# Side-chain requirements at a nanobody interface with a phage tail protein

The site considered here, on a phage tail protein, poses a problem of mixed chemistry. Its strands expose nonpolar side chains next to polar ones, and the adjoining loops interleave leucines with lysines and arginine. A binder must cover the nonpolar surface while leaving each charged group either solvated or suitably paired.

Target sequence, which may be one domain of the protein: MDFKDKINGILLTQMGAAIQTGAEALLEFPERKEVYENDWAEQNGGEYDLAEPKFKDKDVTLKMCILANNHAQFWQYRAALFNELKKAGELSLYIFDHDKTYKVFYKKSSGFKISLKRLKNVEKVFVKFDLTFKVLQNEI

Starting nanobody (VHH) sequence: QLQLVESGGGLVQAGGSMRLSCAASGSIINDIMGWHRQAPGKQRELVAAIIKLLTVYDDSVKGRFTISRDNTKNTVYLQMNSLKVEDTAVYYCARQLDDESDKTYWGQGTQVTVSS

Predicted structure:
């Protein structure tokens, strides 16, 4: 079993990164935008404009990690990942298990935690963090 | 509870190969899994670690050892090739959950002895 997730056509593993969890939220149907309504006093219920349904973009947070052989490599991996995240325009997020590329933009990162520091004399760096993307619905 | 059971250790001649297995209770797909070793009179040291397809290795084993996983069996492997006498140690499987605890779960250890 290979985890071949990509951002902008680049394997996450080439940047020392992987998605741990959270990609299932990408499968959820987008939320419909509010429908314009007329609520006439002389009628039961309202009248709705249903001619052209529109859908909201959504936020998806992925739990991520970076695993590196040392601190220098960690900073190189972190830089490589952020260089892709900060690119202008839409990003391509390919999820291998979905065989689907999503159009997104990077919103924020949070929750950085270093896990391997508890192992004495270990140079290896394991960092967990969250990435939040806005998933664009402009081509559904 | 969380259990890790190592197997596959034993006696092997220098230059030989051996594969260690670590069977875990419950899914390991999101966890960092690792192999550590402890030689007599030395501190336990990280040999290799894996999460998803990301791997790291101690410099002394890089190119000779390969860590891998089988998520359907919840098992992690350490393939050890071109074994050296210096690889003689008790090898321990380690599991760190994807939570904020400081807890590392350890197996019982399996002895690997490399004879010249």
């Amino acid at each position: 079993m290979d985890f071949k997730d990509k951002i902008n056509g680049i394997l996450l593993t080439q940047m020392g990164a992987a998605i741990q969890t959270g990609a299932e939220a990408l499968l959820e149907f987008p939320e419909r935008k509010e429908v314009y309504e007329n609520d006439w006093a002389e009628q039961n219920g309202g009248e709705y404009d249903l001619a052209e349904p529109k859908f909201k973009d959504k936020d998806v947070t992925l739990k991520m990690c970076i695993l590196a052989n040392n601190h220098a490599q960690f900073w190189q991996y972190r830089a490589a990942l952020f260089n892709e995240l900060k690119k202008a325009g839409e990003l391509s997020l390919y999820i291998f298990d979905h065989d689907k590329t999503y159009k997104v933009f990077y919103k924020k990162s949070s929750g950085f935690k270093i896990s391997l520091k508890r192992l004495k004399n270990v140079e290896k760096v394991f960092v967990k963090f969250d990435l939040t993307f806005k998933v664009l619905q402009n081509e559904i | 509870q969380l259990q890790l059971v190592e197997s596959g250790g034993g006696l092997v001649q220098a230059g030989g190969s051996m594969r260690l297995s670590c069977a875990a209770s419950g899914s390991i797909i999101n966890d960092i899994m690792g192999w550590h070793r402890q030689a007599p009179g030395k501190q336990r040291e990280l040999v290799a670690a894996i999460i998803k397809l990301l791997t790291v290795y101690d410099d002394s084993v890089k190119g000779r050892f390969t860590i891998s996983r089988d998520n359907t069996k919840n098992t992690v492997y350490l393939q050890m090739n071109s074994l050296k006498v210096e690889d003689t140690a008790v090898y321990y499987c380690a599991r760190q959950l994807d939570d904020e605890s400081d807890k590392t779960y350890w197996g019982q250890g399996t002895q690997v002895t490399v004879s010249s």

Residues are numbered sequentially along each chain, without an antibody numbering scheme. All structures and outcomes are computed, and statements about binding express predicted interface quality, untested by experiment. Each design is compared with its parent, the best design up to that point.

In the starting model, binder I51, L54 and V56 of CDR2 gather around target L67, and binder I29, K52 and L53 around target F3. In CDR1, the backbone of N30 hydrogen-bonds to target Q20, while I32 rests against target F126. In CDR3, the backbone of L97 hydrogen-bonds to target K128, and D102 forms a salt bridge with target R118.

## Charged side chains of CDR3 and CDR2

The first design, E100K/D102Y, is computed to be strongly unfavorable. In the parent, binder E100 only grazes target K113, whereas D102 pairs with target R118. The variant cannot be placed on the target with confidence, so its contacts are unknown. Removing two carboxylates and adding a positive charge beside a basic loop plausibly spoils the electrostatic match, although this design cannot apportion the loss.

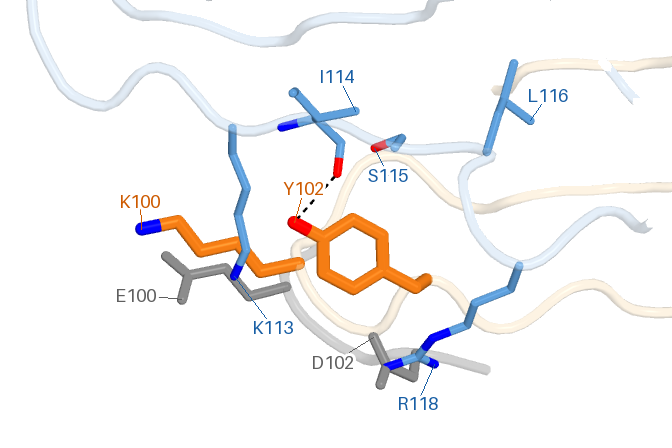
Binder E100K/D102Y near target K113, S115, L116 and R118, with old side chains in gray, new ones in orange and target residues in blue. These views use one predicted model apiece and draw its polar contacts as dashes; the text goes by what most predictions agree on, which may be fewer bonds.

D102Y alone is also far inferior by the score. Tyrosine can form hydrogen bonds but offers no negative charge to target R118, and again no reliable binding geometry emerges. The substitution at position 102 is thus sufficient for a large loss, probably through removal of the salt bridge. The separate effect of E100K remains unknown.

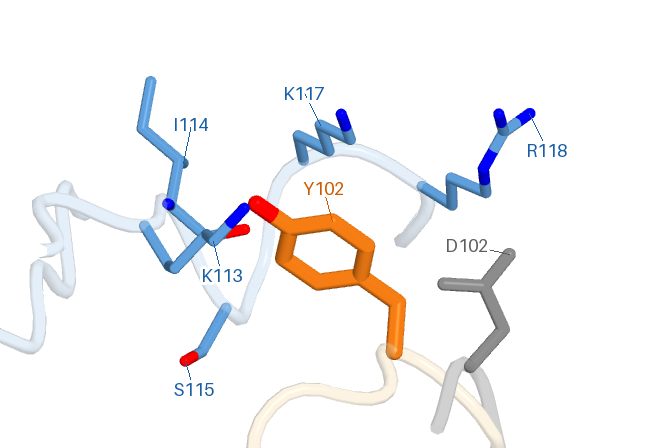
Binder D102Y beside target K113, S115, K117 and R118.

With K52Q in CDR2, predicted binding is essentially unchanged. The lysine lies against target F3 and A18, while the glutamine meets target K4 and hydrogen-bonds to the backbone of target I19. Elsewhere, binder D102 gains a salt bridge to target K117, but binder N30 and L53 lose contact with target T21 and F3, respectively. These exchanges appear to cancel, and the starting design remains the parent.

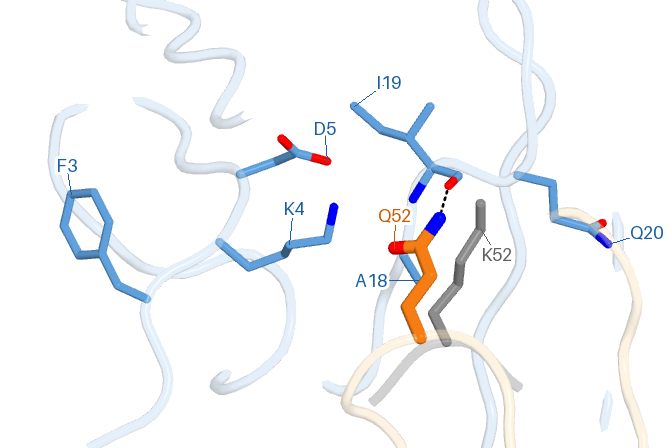
Binder K52Q among target F3, K4, A18, I19 and Q20.

## The nonpolar contacts of CDR1 and CDR2, together with CDR3

I32R/D102L is predicted to diminish binding sharply. The parent's I32 contacts target F126 and its D102 pairs with target R118, but the variant has no dependable modelled position. Leucine cannot maintain the ion pair, and arginine would bring a long, charged side chain to a nonpolar surface. Either could be costly, and since D102 is again replaced, the result says little about I32R itself.

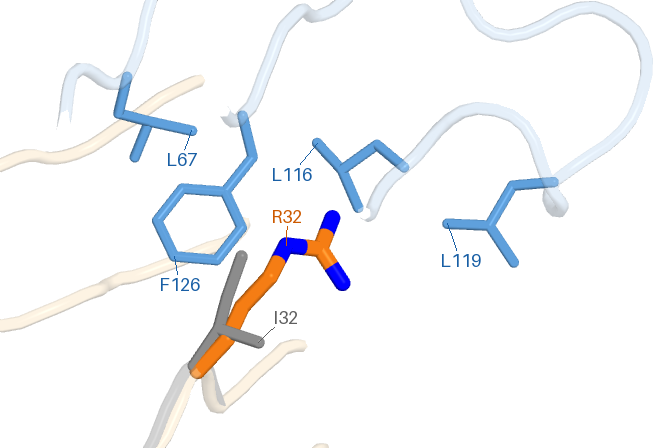
Binder I32R near target L67, L116, L119 and F126, with the variant laid onto the parent's pose.

The combination L54R/D102P is computed to be highly unfavorable. Binder L54 ordinarily nestles among target T13, G16, A17, A18 and L67, a site with no acidic side chain to compensate an arginine. Proline at 102 both removes the partner of target R118 and restricts the CDR3 backbone. The variant yields no trustworthy complex, so both explanations are inferences from the parent.

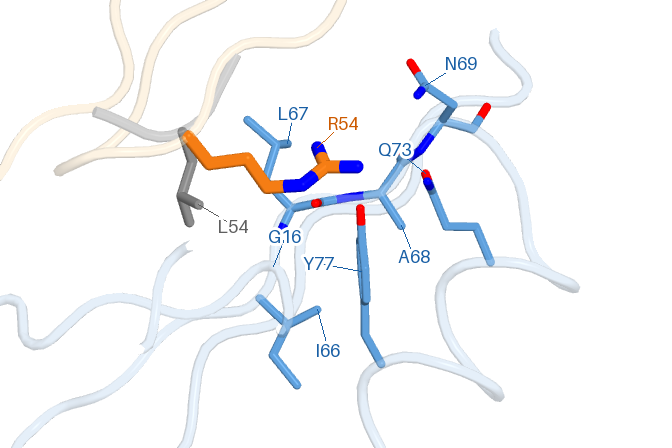
Binder L54R near target G16, L67, A68 and N69, with the variant superposed on the parent's pose.

By the score, L53I/D98K is inferior to the parent. Before substitution, binder L53 touches target D2 and F3, and binder D98 touches target Q20. Afterward, the placement of the nanobody is uncertain. Isoleucine keeps the nonpolar character but branches closer to the backbone, while lysine reverses a charge near target K63 and K128. Repulsion is a reasonable suspect, though neither substitution is tested alone.

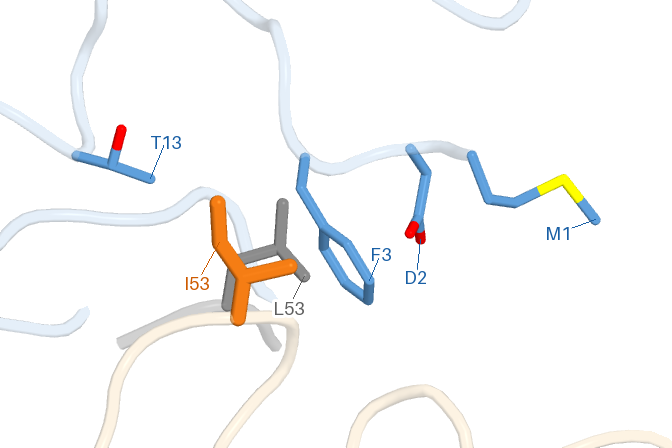
Binder L53I beside target M1, D2, F3 and T13.

## CDR3 along the target's basic loop

K103F, still made on the starting design, is predicted to boost binding greatly. The lysine has no persistent target contact, whereas the phenylalanine settles against target L116. The likely benefit is twofold: an aromatic ring covers an exposed leucine, and a positive charge disappears from the vicinity of a basic loop.

The rest of the interface adjusts as well. Binder K52 gains a hydrogen bond to the backbone of target I19, and binder Q96 gains one to target S115. Against this, binder L46 leaves target K124, and binder D59 approaches the similarly charged target E123. The K103F design becomes the parent.

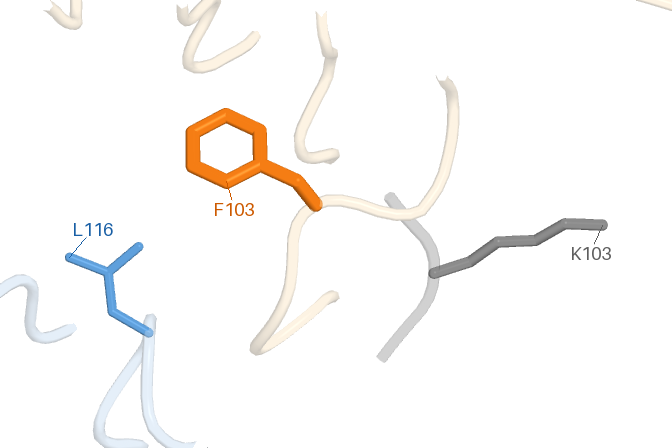
Binder K103F beside target L116, with the old binder laid onto the new pose.

S101D is computed to be neutral. The serine only brushes target residues I114 to K117, while the aspartate lies against target K113 and K117 and forms a salt bridge with the latter. Binder L53 meanwhile loses contact with target K4. An exposed ion pair may do little more than repay the cost of displacing water, which could explain the absence of a gain. The parent is retained.

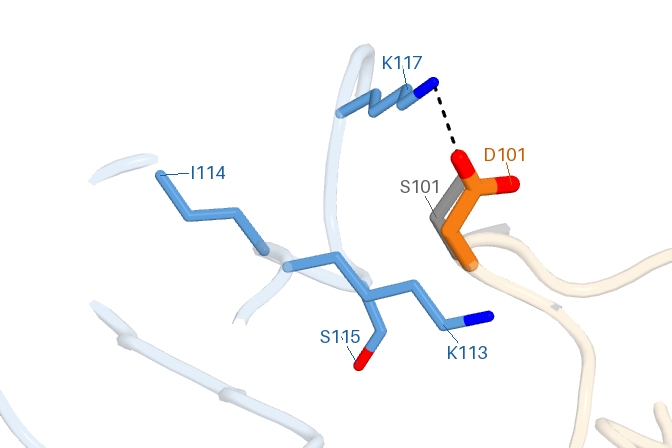
Binder S101D alongside target K113, I114, S115 and K117.

The double substitution S101D/D102E is superior by the score. Binder D101 again contacts target K113 and pairs with target K117, now adding a hydrogen bond between its backbone and that of K117. Binder E102 preserves the salt bridge to target R118 and also reaches target K117. Because S101D alone is neutral, the gain can be assigned to D102E, at least in the presence of D101. Glutamate's extra methylene may let the loop sit more comfortably while keeping its ion pair. Both substitutions are carried forward with K103F.

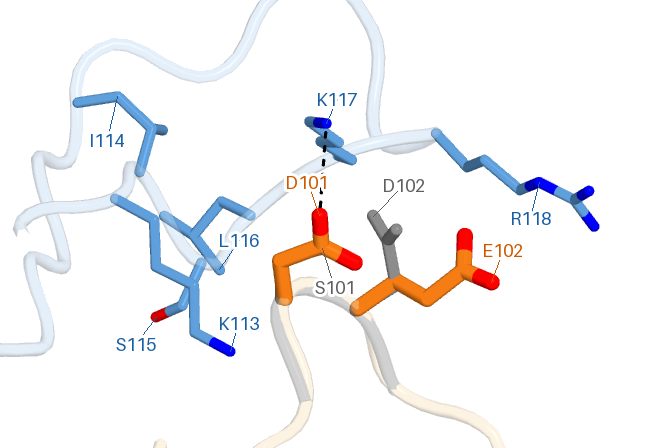
Binder S101D/D102E along the target segment from K113 to R118.

## Contacts across the target's strands and flanking loops

In CDR2, L54Y/V56T is predicted to diminish binding severely. The parent's L54 occupies the site bounded by target T13, G16 to A18 and L67, and its V56 lies against target L67 and F126. No convincing arrangement is found for the variant. Tyrosine may be too large for the leucine's place, and threonine, although shaped like valine, puts a hydroxyl against nonpolar surface. The two effects cannot be separated.

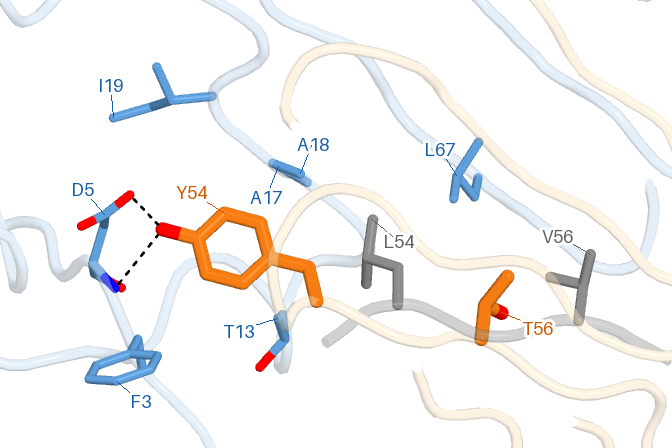
Binder L54Y/V56T near target F3, T13, A17, A18 and L67.

L97D in CDR3 is about level with the parent by the score. Both residues hydrogen-bond to target K128 through the binder backbone, an interaction that need not depend on the side chain. Binder D99 gains a salt bridge to target K63 without evident net benefit. The tolerance of so large a chemical change suggests that side chain 97 contributes little, and leucine is kept.

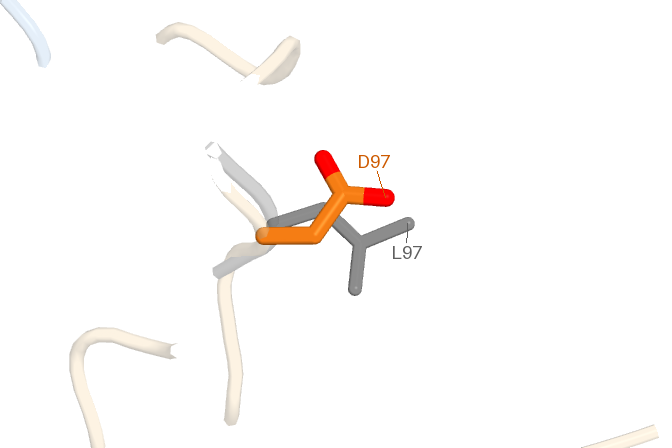
Binder L97D, with no target residue close enough to be drawn.

L53E/F103Y is computed to be unfavorable. Binder L53 contacts target F3, K4 and T13, whereas the glutamate touches target F3 and D2, bringing two negative charges together. At binder position 103, the phenylalanine rests on target L119 in this parent, and the tyrosine rests on target L116. Binder D59 loses a salt bridge to target K124 and D101 loses packing against target K117, although binder L46 regains target K124. Charge repulsion, the shifted ring or both could account for the decline.

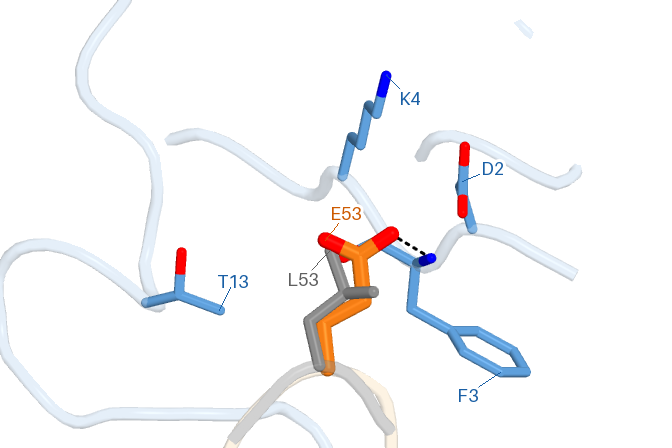
Binder L53E among target D2, F3, K4 and T13.

The I32S/E102D design is far inferior by the score. In the parent, binder I32 only skims target Q20, L67, S115, F126 and K128, while E102 pairs with target R118. The variant's model is too uncertain to supply contacts. Restoring aspartate should surrender the earlier gain, but the S101D design also carries D102 and forms a well-defined complex. The present variant differs from that one only by I32S, which implicates the serine. The light contacts of I32 do not explain so large an effect, though it may fill space between the partners or support the binder's loops.

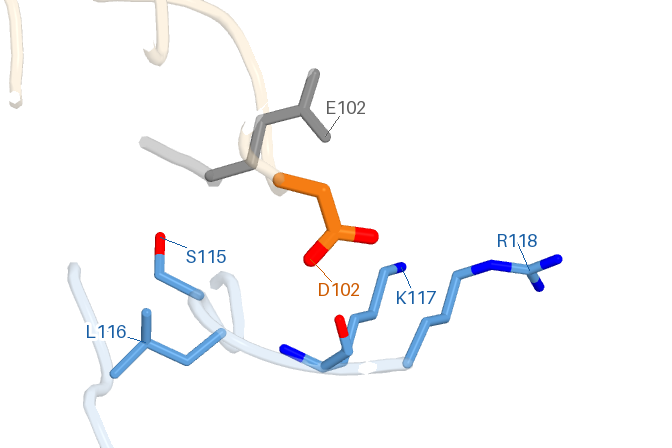
Binder E102D beside target S115, L116, K117 and R118.

## CDR3 opposite target T21 and K63

L53E/D98E leaves predicted binding about where it stands. Of the leucine's contacts with target F3, K4 and T13, binder E53 keeps only K4. The parent's D98 touches target Q20, T21 and K63 and hydrogen-bonds to T21, while E98 retains target Q20 and bonds through its backbone to target K128. Binder D59 loses its salt bridge to target K124, and F103 its contact with target L119. The contacts do not explain why these losses cost so little. The result does show that E53 can be tolerated, which casts some suspicion on F103Y in the earlier pair, although compensation by D98E is possible. The parent stays.

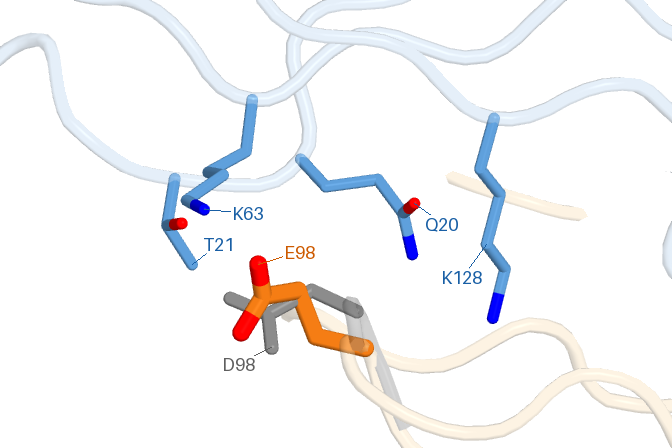
Binder D98E near target Q20, T21, K63 and K128.

D98W/D99Q is computed to be favorable. The tryptophan gives up the aspartate's hydrogen bond to target T21 and its contact with target Q20, but lies against target T21 and K63 and hydrogen-bonds through its backbone to target K128. Binder residue 99 only grazes target K128 in either form. Binder D101 gains a salt bridge to target K113 while losing packing against target K117. Binder L97 also loses its backbone bond to target K128, and N30 its contact with target T21. The broad indole may cover the threonine methyl group and the aliphatic stem of the lysine, but neither substitution is isolated, so the credit belongs to the pair. Both are kept.

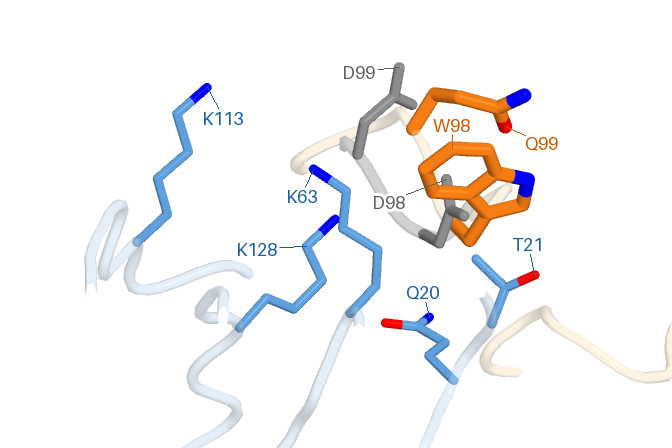
Binder D98W/D99Q near target Q20, T21, K63, K113 and K128.

## The interface as a whole

The best design of the series carries D98W/D99Q/S101D/D102E/K103F, all in CDR3. It is far superior to the starting design by the score, and its interface is predicted with confidence.

Final nanobody sequence: QLQLVESGGGLVQAGGSMRLSCAASGSIINDIMGWHRQAPGKQRELVAAIIKLLTVYDDSVKGRFTISRDNTKNTVYLQMNSLKVEDTAVYYCARQLWQEDEFTYWGQGTQVTVSS

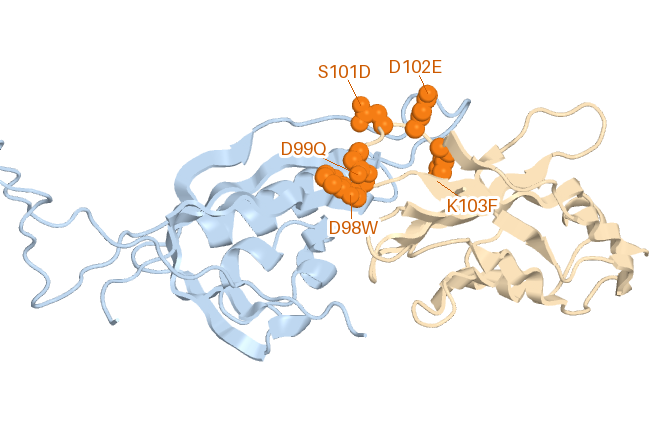
The whole final complex, with the target in pale blue, the binder in pale orange and the side chains that differ from the start as orange spheres.

The predictions favor a binder that answers both chemistries of the target's basic loop. Binder position 102 calls for a carboxylate facing target R118, preferably glutamate when 101 is aspartate. At position 103, phenylalanine, which covers target L116 and L119, is much preferred to lysine. Binder W98 with Q99 suits the region around target T21 and K63. Across the target's strands, the models support keeping aliphatic side chains at binder I32, L54 and V56, near target F126 and L67, although the evidence for the latter two comes only from paired substitutions.

Binder positions 52, 53, 97 and 101 tolerate some change, and an added salt bridge does not by itself ensure a predicted gain. The predictions argue most clearly against losing the negative charge at binder position 102. Less directly, they discourage positive charge in this stretch of CDR3, a small polar or charged residue at 32, and a bulky or charged one at 54.